A binder for this site on a TauD/TfdA-like domain-containing protein from Pedobacter faced a mixed chemical problem: covering a largely helical, isoleucine-rich surface while accommodating the charged and polar groups around it. All structures and outcomes described here were computational predictions, and none was tested experimentally.

Target sequence: MHIIDLQNKELRHDYVASISTSVAENLHKDKFGCIVKNTSANPLDLFKSICNEVGSPITEQYFEVSSEEDYFHDVIAHLCLNSAYKDNKPAILCNVDNILAKLTEIDIDILSTPIFEFSSGKAAVLTKKDNEYQLRYNGETINTTTLLHIAKDVLKKLEDIINEIGEQYYLNEGDFLVLNNHRIIHSRTNFSNDNGRQFKSVRLYYK

Starting binder sequence: RPSREERLARARRRREEYFENYSSGSGSSGSGSGYYLNYDDIFEIVEEEEDLTPEEKYEYLREFLREFRARQ

Folding the sequences together gives this model.
């Protein structure tokens, strides 16, 4: 991830605009996202401003937490409102290019077949758009009980790769991340509210 | 015991029978013939090829999918 360290300094309006532009640009660069660290005392205001520059929420409720990824949003953003004191779990983020490098052509052909049961219906895990692969994956929402063994084996291989190569990032209170949801995979439990930990999450479409 | 080549050849002949027996015409829902070959059917057919090793099944599936897509 590209890291923007604000050093807990108070931000002027023109600097906020510069940060927003940098975040939006990095959604399309090789890291496909940003982590903004060490915000001022008003991290929520900054988070809202950046999200509004990047895209449009699903409705007018852009801080609504979604438990499902069936709609394949363009951007997902997470703000750490309160971190767990004893059990600060990392965000685990995985770049799709690094996943693809570990898959065979046969694996890719299978994952590109629309046989996978998402809650919104059957779709492919991998799609190719403008010569770029996009990965739609959530281990909690794909129903695997009806998958045939050959497809289950490839899906398990995908899960094993994500667990092997996922990069760890620790978020403190006031830190937030903004991710290209087509190019970065994150663990389903990284942003859950538990044990004193609290996140605000926003799913966006590009304008 | 049939060789790898003979096992694959038998599977490929069965694939041709599936293409011949399935149609891409407008299907009827309910009771008619005219069942369409779809991706789930292809995966099930490959899974049921008991003479093939797992690695042979992957290669056969790739061939089957390629042929199916070419006919669409």

The minibinder had 72 residues, so every residue numbered above 100 belongs to the target. Its second and third helices formed the interface. Each variant was made from, and compared with, the best design so far, called the incumbent.

The first substitution was arginine 62 to tyrosine, in the third helix. The arginine had lain against the target's Glu105 and Ile106 and formed salt bridges with Glu105 and Asp109. Predicted binding became much stronger, and the variant became the incumbent. Tyr62 rested on all three residues and hydrogen-bonded to Glu105, while the binder's Tyr58 left Ile150 and gained hydrogen bonds to Thr104 and Asp107. This reseating may have outweighed the lost charge pairing.

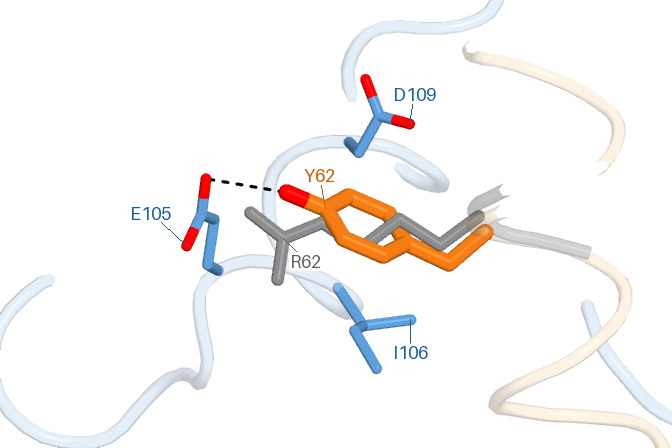
Arginine 62 to tyrosine beside Glu105, Ile106 and Asp109, with the old side chain gray, the new one orange and target residues blue. In every panel, a dashed line is a polar contact in that particular model; the text counts only contacts that most of the models share.

Glutamate 47 to glycine altered a second-helix residue that contacted the target's Leu148 and His149 and hydrogen-bonded to the histidine's side chain and backbone. The variant was far inferior by the score and had no reliable pose. Glycine could not supply those side-chain bonds and may also have loosened the helix.

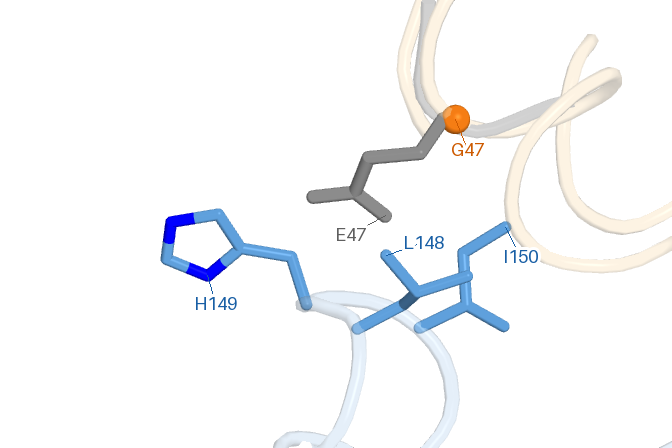
Glutamate 47 to glycine near Leu148, His149 and Ile150.

The next variant combined glutamate 16 to glutamine, tyrosine 39 to histidine, lysine 57 to arginine and leucine 61 to isoleucine. Glu16 had made no consistent target contact, Tyr39 lay on Thr113 and Pro114, Lys57 grazed Ile150, and Leu61 met Ile110 and Ile150. The modelled interaction grew stronger, and all four were carried forward. Each new residue kept its predecessor's contacts, and the binder's Arg69 lost a hydrogen bond to Thr113, so the contacts did not explain the gain.

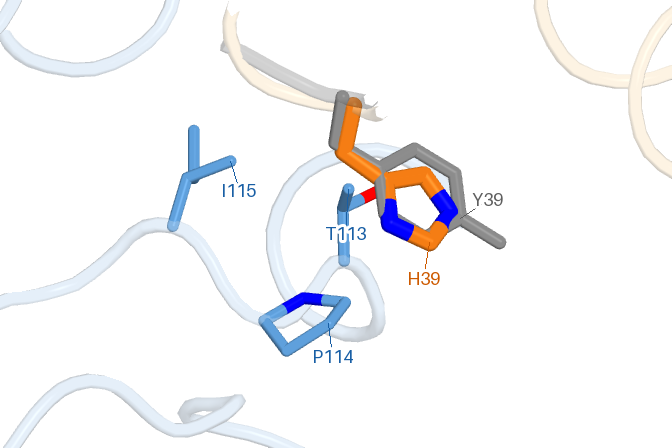
Tyrosine 39 to histidine near Thr113, Pro114 and Ile115.

Isoleucine 61 to leucine reversed one of those substitutions, at the contact with Ile110 and Ile150. Predicted binding weakened, and isoleucine stayed. Leucine reached the same partners, suggesting that isoleucine's branching fitted them better and had contributed to the preceding gain.

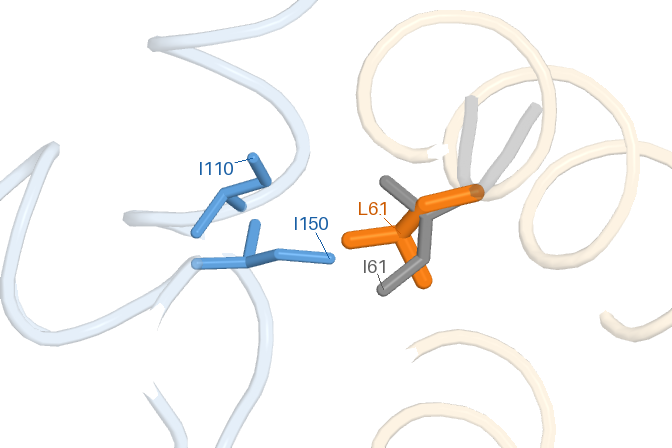
Isoleucine 61 to leucine beside Ile110 and Ile150.

Glutamate 47 to aspartate returned to the residue that met Leu148 and hydrogen-bonded to His149. By the model, this variant was far less likely to bind, and its placement was uncertain. The charge was conserved, but a side chain one carbon shorter probably could not reach the target's loop.

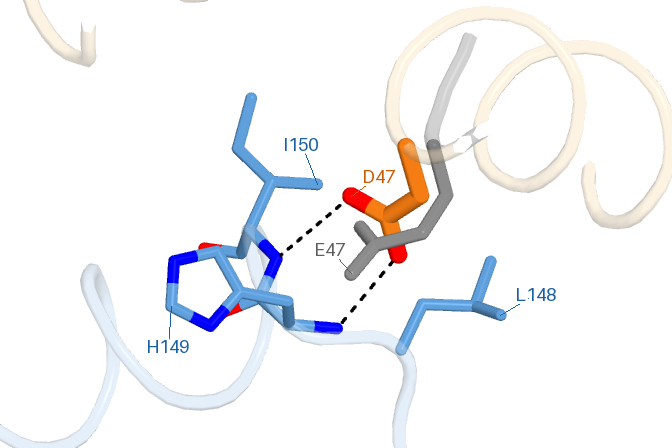
Glutamate 47 to aspartate near Leu148, His149 and Ile150.

Aspartate 40 to methionine replaced the second helix's salt-bridge partner for the target's Lys122. The modelled interaction became much weaker, with no dependable arrangement of the chains. Uncharged methionine could not pair with lysine, which presumably removed an anchor.

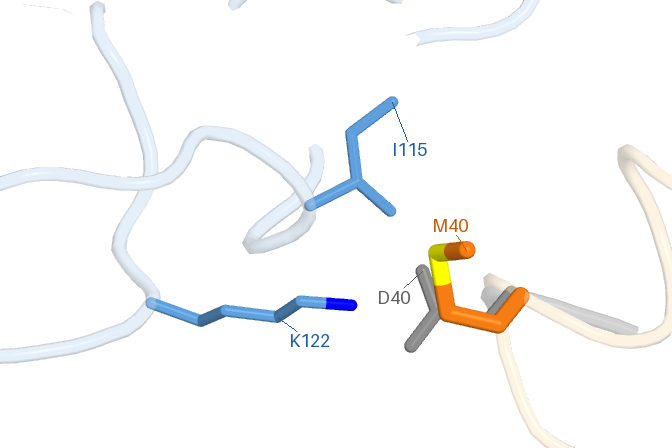
Aspartate 40 to methionine, overlaid on the incumbent's pose, with Ile115 and Lys122.

Glutamate 47 to isoleucine placed a hydrophobic group where the carboxylate had engaged His149, beside Leu148. Predicted binding was far weaker, and no trustworthy pose emerged. Together with glycine and aspartate, this implied that the position needed both reach and a hydrogen-bond acceptor.

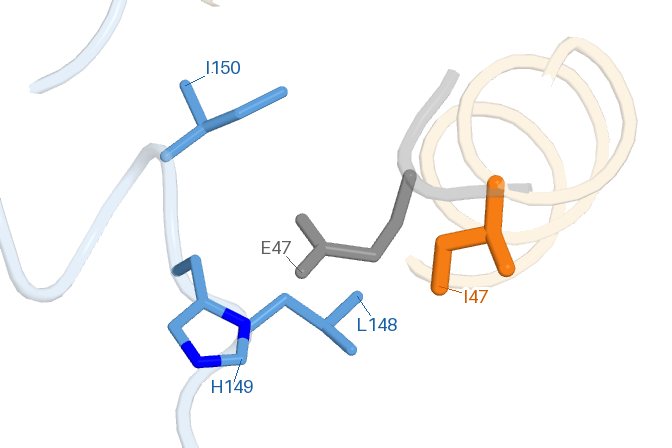
Glutamate 47 to isoleucine, overlaid on the incumbent's pose, with Leu148, His149 and Ile150.

Tyrosine 62 to serine removed the ring that lay across Glu105, Ile106 and Asp109 and hydrogen-bonded to Glu105. This variant was superior by the score and became the incumbent. Ser62 still touched Ile106 and now hydrogen-bonded to Asp109, while the binder's Arg66 gained salt bridges to Glu105 and Asp109. The small side chain plausibly gave Arg66 access to the acidic pair while retaining a hydroxyl.

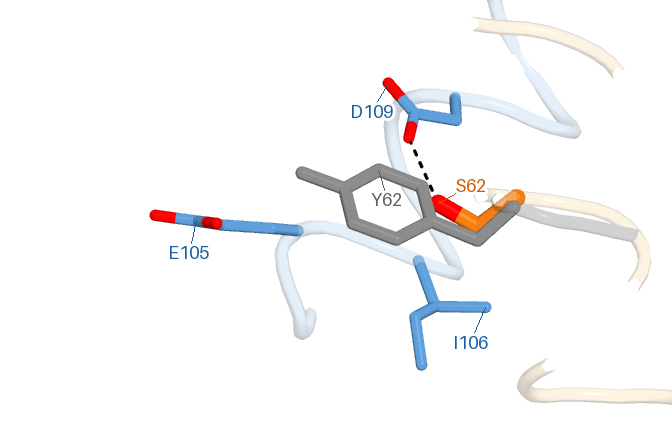
Tyrosine 62 to serine beside Glu105, Ile106 and Asp109.

Phenylalanine 43 to leucine was tested with arginine 57 to leucine, glutamate 59 to glutamine and serine 62 to alanine. Phe43 had nestled among Ile110, Thr113, Ile115 and Ala151, and Arg57 brushed Ile150. Glu59 and Ser62 touched Ile106, with the serine also bonded to Asp109. The model rated the combination far less likely to bind and could not place it reliably. Losing the aromatic ring or the hydroxyl might have mattered, but no single substitution could be blamed.

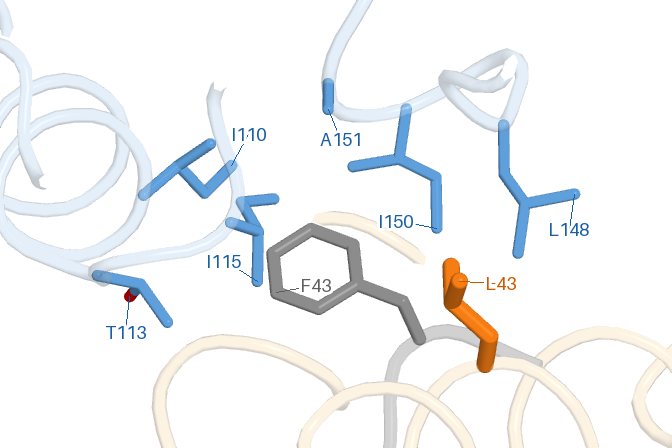
Phenylalanine 43 to leucine, overlaid on the incumbent's pose, with target residues including Ile110, Thr113, Ile115 and Ala151.

Histidine 39 to tyrosine restored the original ring over Thr113 and Pro114. Predicted binding was essentially unchanged, and the incumbent kept histidine. Tyrosine covered the same residues, so either flat ring apparently served.

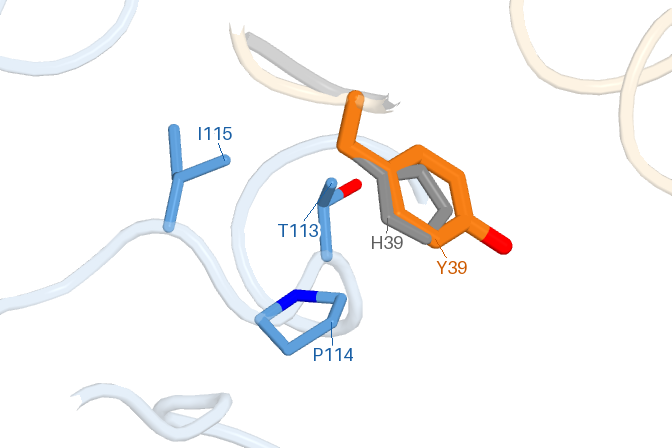
Histidine 39 to tyrosine near Thr113, Pro114 and Ile115.

Glutamate 44 to valine changed a second-helix residue that only skimmed the target's Leu148. The result was far inferior by the score, without a credible pose. So slight a contact did not account for this, although valine's poor helix propensity or the lost charge might have.

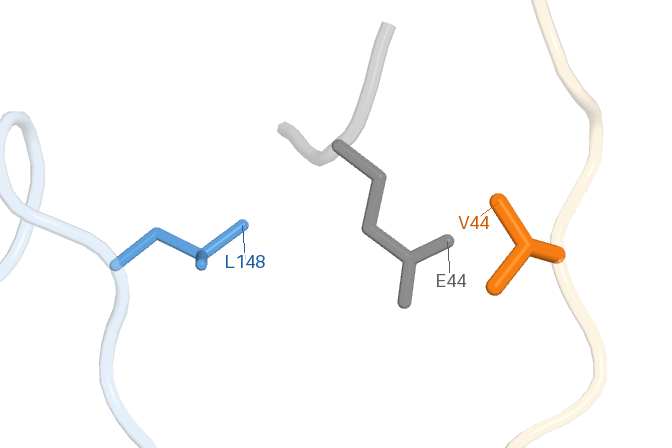
Glutamate 44 to valine, overlaid on the incumbent's pose, with Leu148.

Leucine 65 to histidine involved a third-helix residue in marginal contact with Asp109 and Thr113. The modelled interaction weakened sharply, and the pose became uncertain. The target contacts offered little explanation; a polar ring may have disturbed packing between the binder's helices.

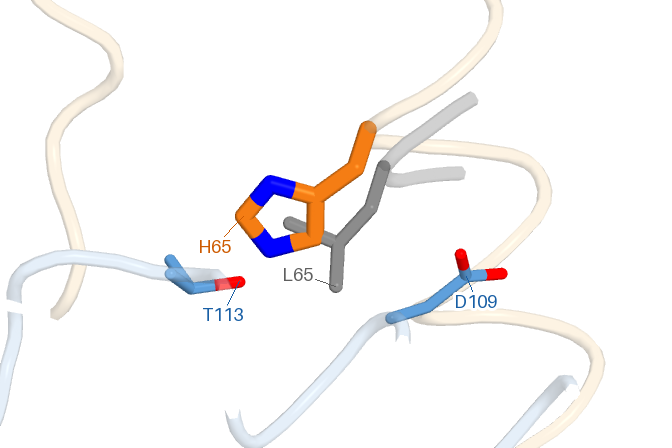
Leucine 65 to histidine, overlaid on the incumbent's pose, with Asp109 and Thr113.

Serine 62 to glutamate replaced the residue that touched Ile106 and hydrogen-bonded to Asp109. Binding was predicted to be much weaker, and no convincing complex formed. Unlike arginine, tyrosine or serine, glutamate brought a negative charge toward Glu105 and Asp109, which probably repelled it.

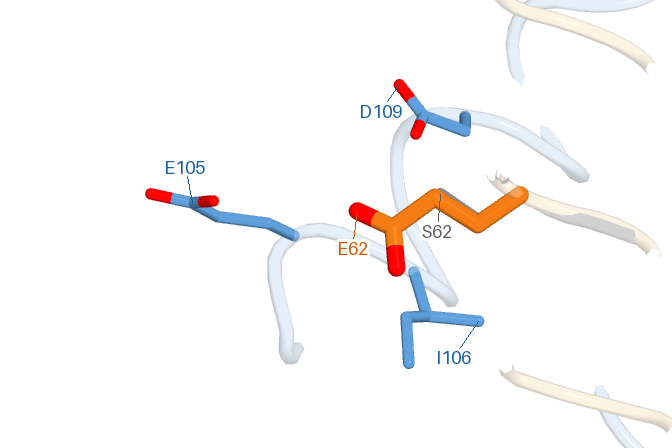
Serine 62 to glutamate, overlaid on the incumbent's pose, with Glu105, Ile106 and Asp109.

Serine 3 to arginine fell in a binder loop that made no persistent target contact. The variant was about level by the score and was not retained. Arginine likewise found no partner, consistent with a position outside the interface.

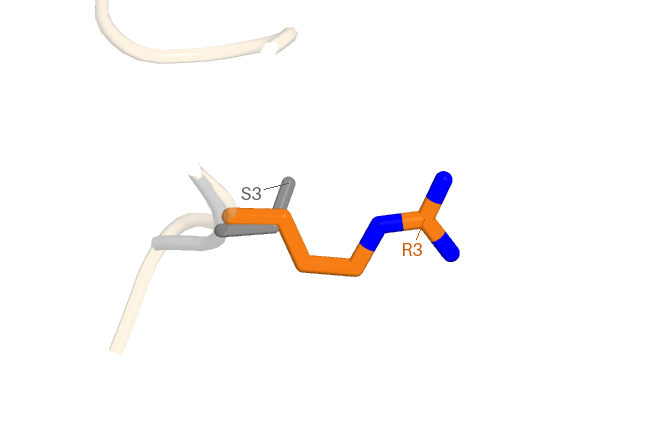
Serine 3 to arginine, with no target residue near enough to be drawn.

Glutamate 59 to valine altered a third-helix residue resting on Ile106. The modelled interaction hardly changed, and the incumbent stood. Valine kept the contact, which seemed not to depend on charge.

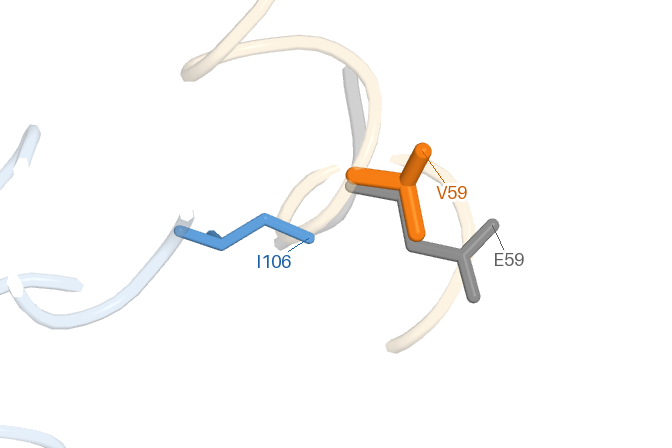
Glutamate 59 to valine beside Ile106.

Isoleucine 61 to leucine, at the contact with Ile110 and Ile150, was tested again, now alongside Ser62. The variant was less likely to bind, by the model, and was discarded. Leucine kept both partners, but the binder's Val46 lost Ile150, while Glu47 gained contact with that residue and a hydrogen bond to its backbone. The extra bond apparently did not compensate for altered hydrophobic packing.

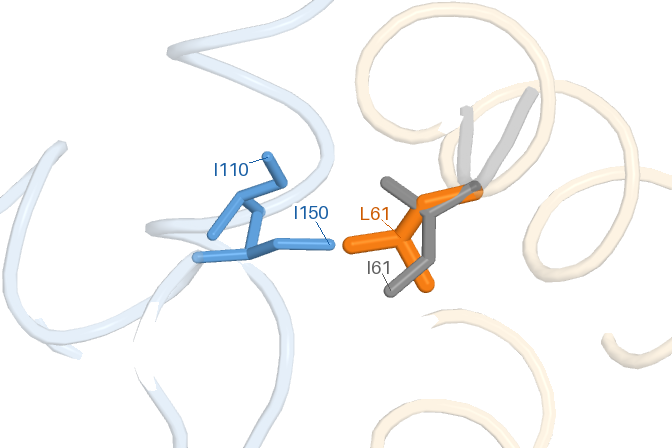
Isoleucine 61 to leucine beside Ile110 and Ile150.

Tyrosine 58 to asparagine replaced a third-helix residue that hydrogen-bonded to Thr104 and Asp107 and lay against Ile106, Ile110 and Val154. Predicted binding fell steeply, leaving no well-defined pose. Asparagine was probably too short and polar to cover the hydrophobic surface and reach both bonding partners.

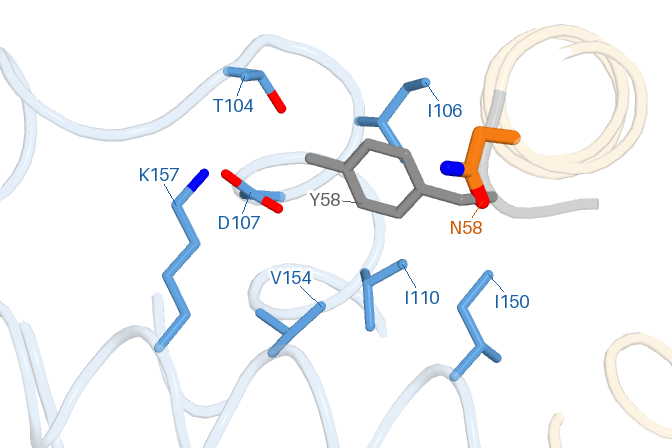
Tyrosine 58 to asparagine among target residues including Thr104, Ile106, Asp107, Ile110 and Val154.

The best design was therefore the variant that introduced Ser62, which also carried Gln16, His39, Arg57 and Ile61. Its modelled interface was confident, and its predicted binding was far stronger than that of the starting design.

Final binder sequence: RPSREERLARARRRRQEYFENYSSGSGSSGSGSGYYLNHDDIFEIVEEEEDLTPEERYEYISEFLREFRARQ

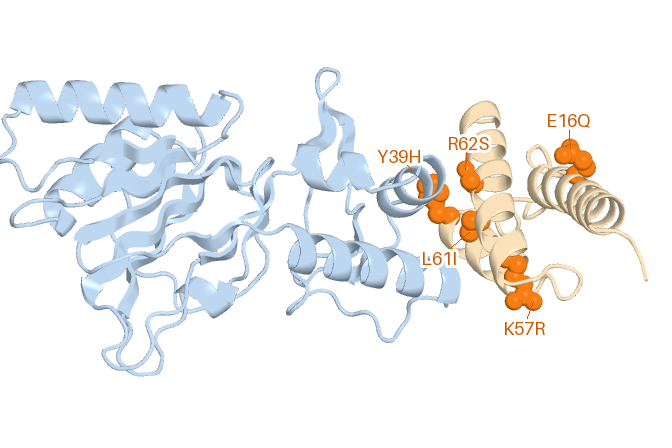
The final complex, with the target pale blue, the binder pale orange and side chains that differ from the start shown as orange spheres.

Overall, the predictions favored a hydrophobic center with well-placed polar contacts around it. The binder's Phe43, Val46, Tyr58 and Ile61 covered the target's patch around Ile110 and Ile150, with isoleucine preferred to leucine at 61 and Tyr58 also supplying hydrogen bonds. Phe43 and Val46 were never tested alone. At the edges, the model favored an acid at binder position 40 for Lys122 and the full length of glutamate at 47 for His149. At 62 it preferred a small hydroxyl-bearing residue, with Arg66 pairing with Glu105 and Asp109, and Arg69 engaging Asp109 and Thr113.

Binder positions 3, 39 and 59 tolerated the alternatives tried. The predictions argued against negative charge at 62, a shorter or nonpolar residue at 47, loss of the acid at 40 and a small polar residue at 58. They also disfavored valine at 44 and histidine at 65, even though the original residues there scarcely met the target.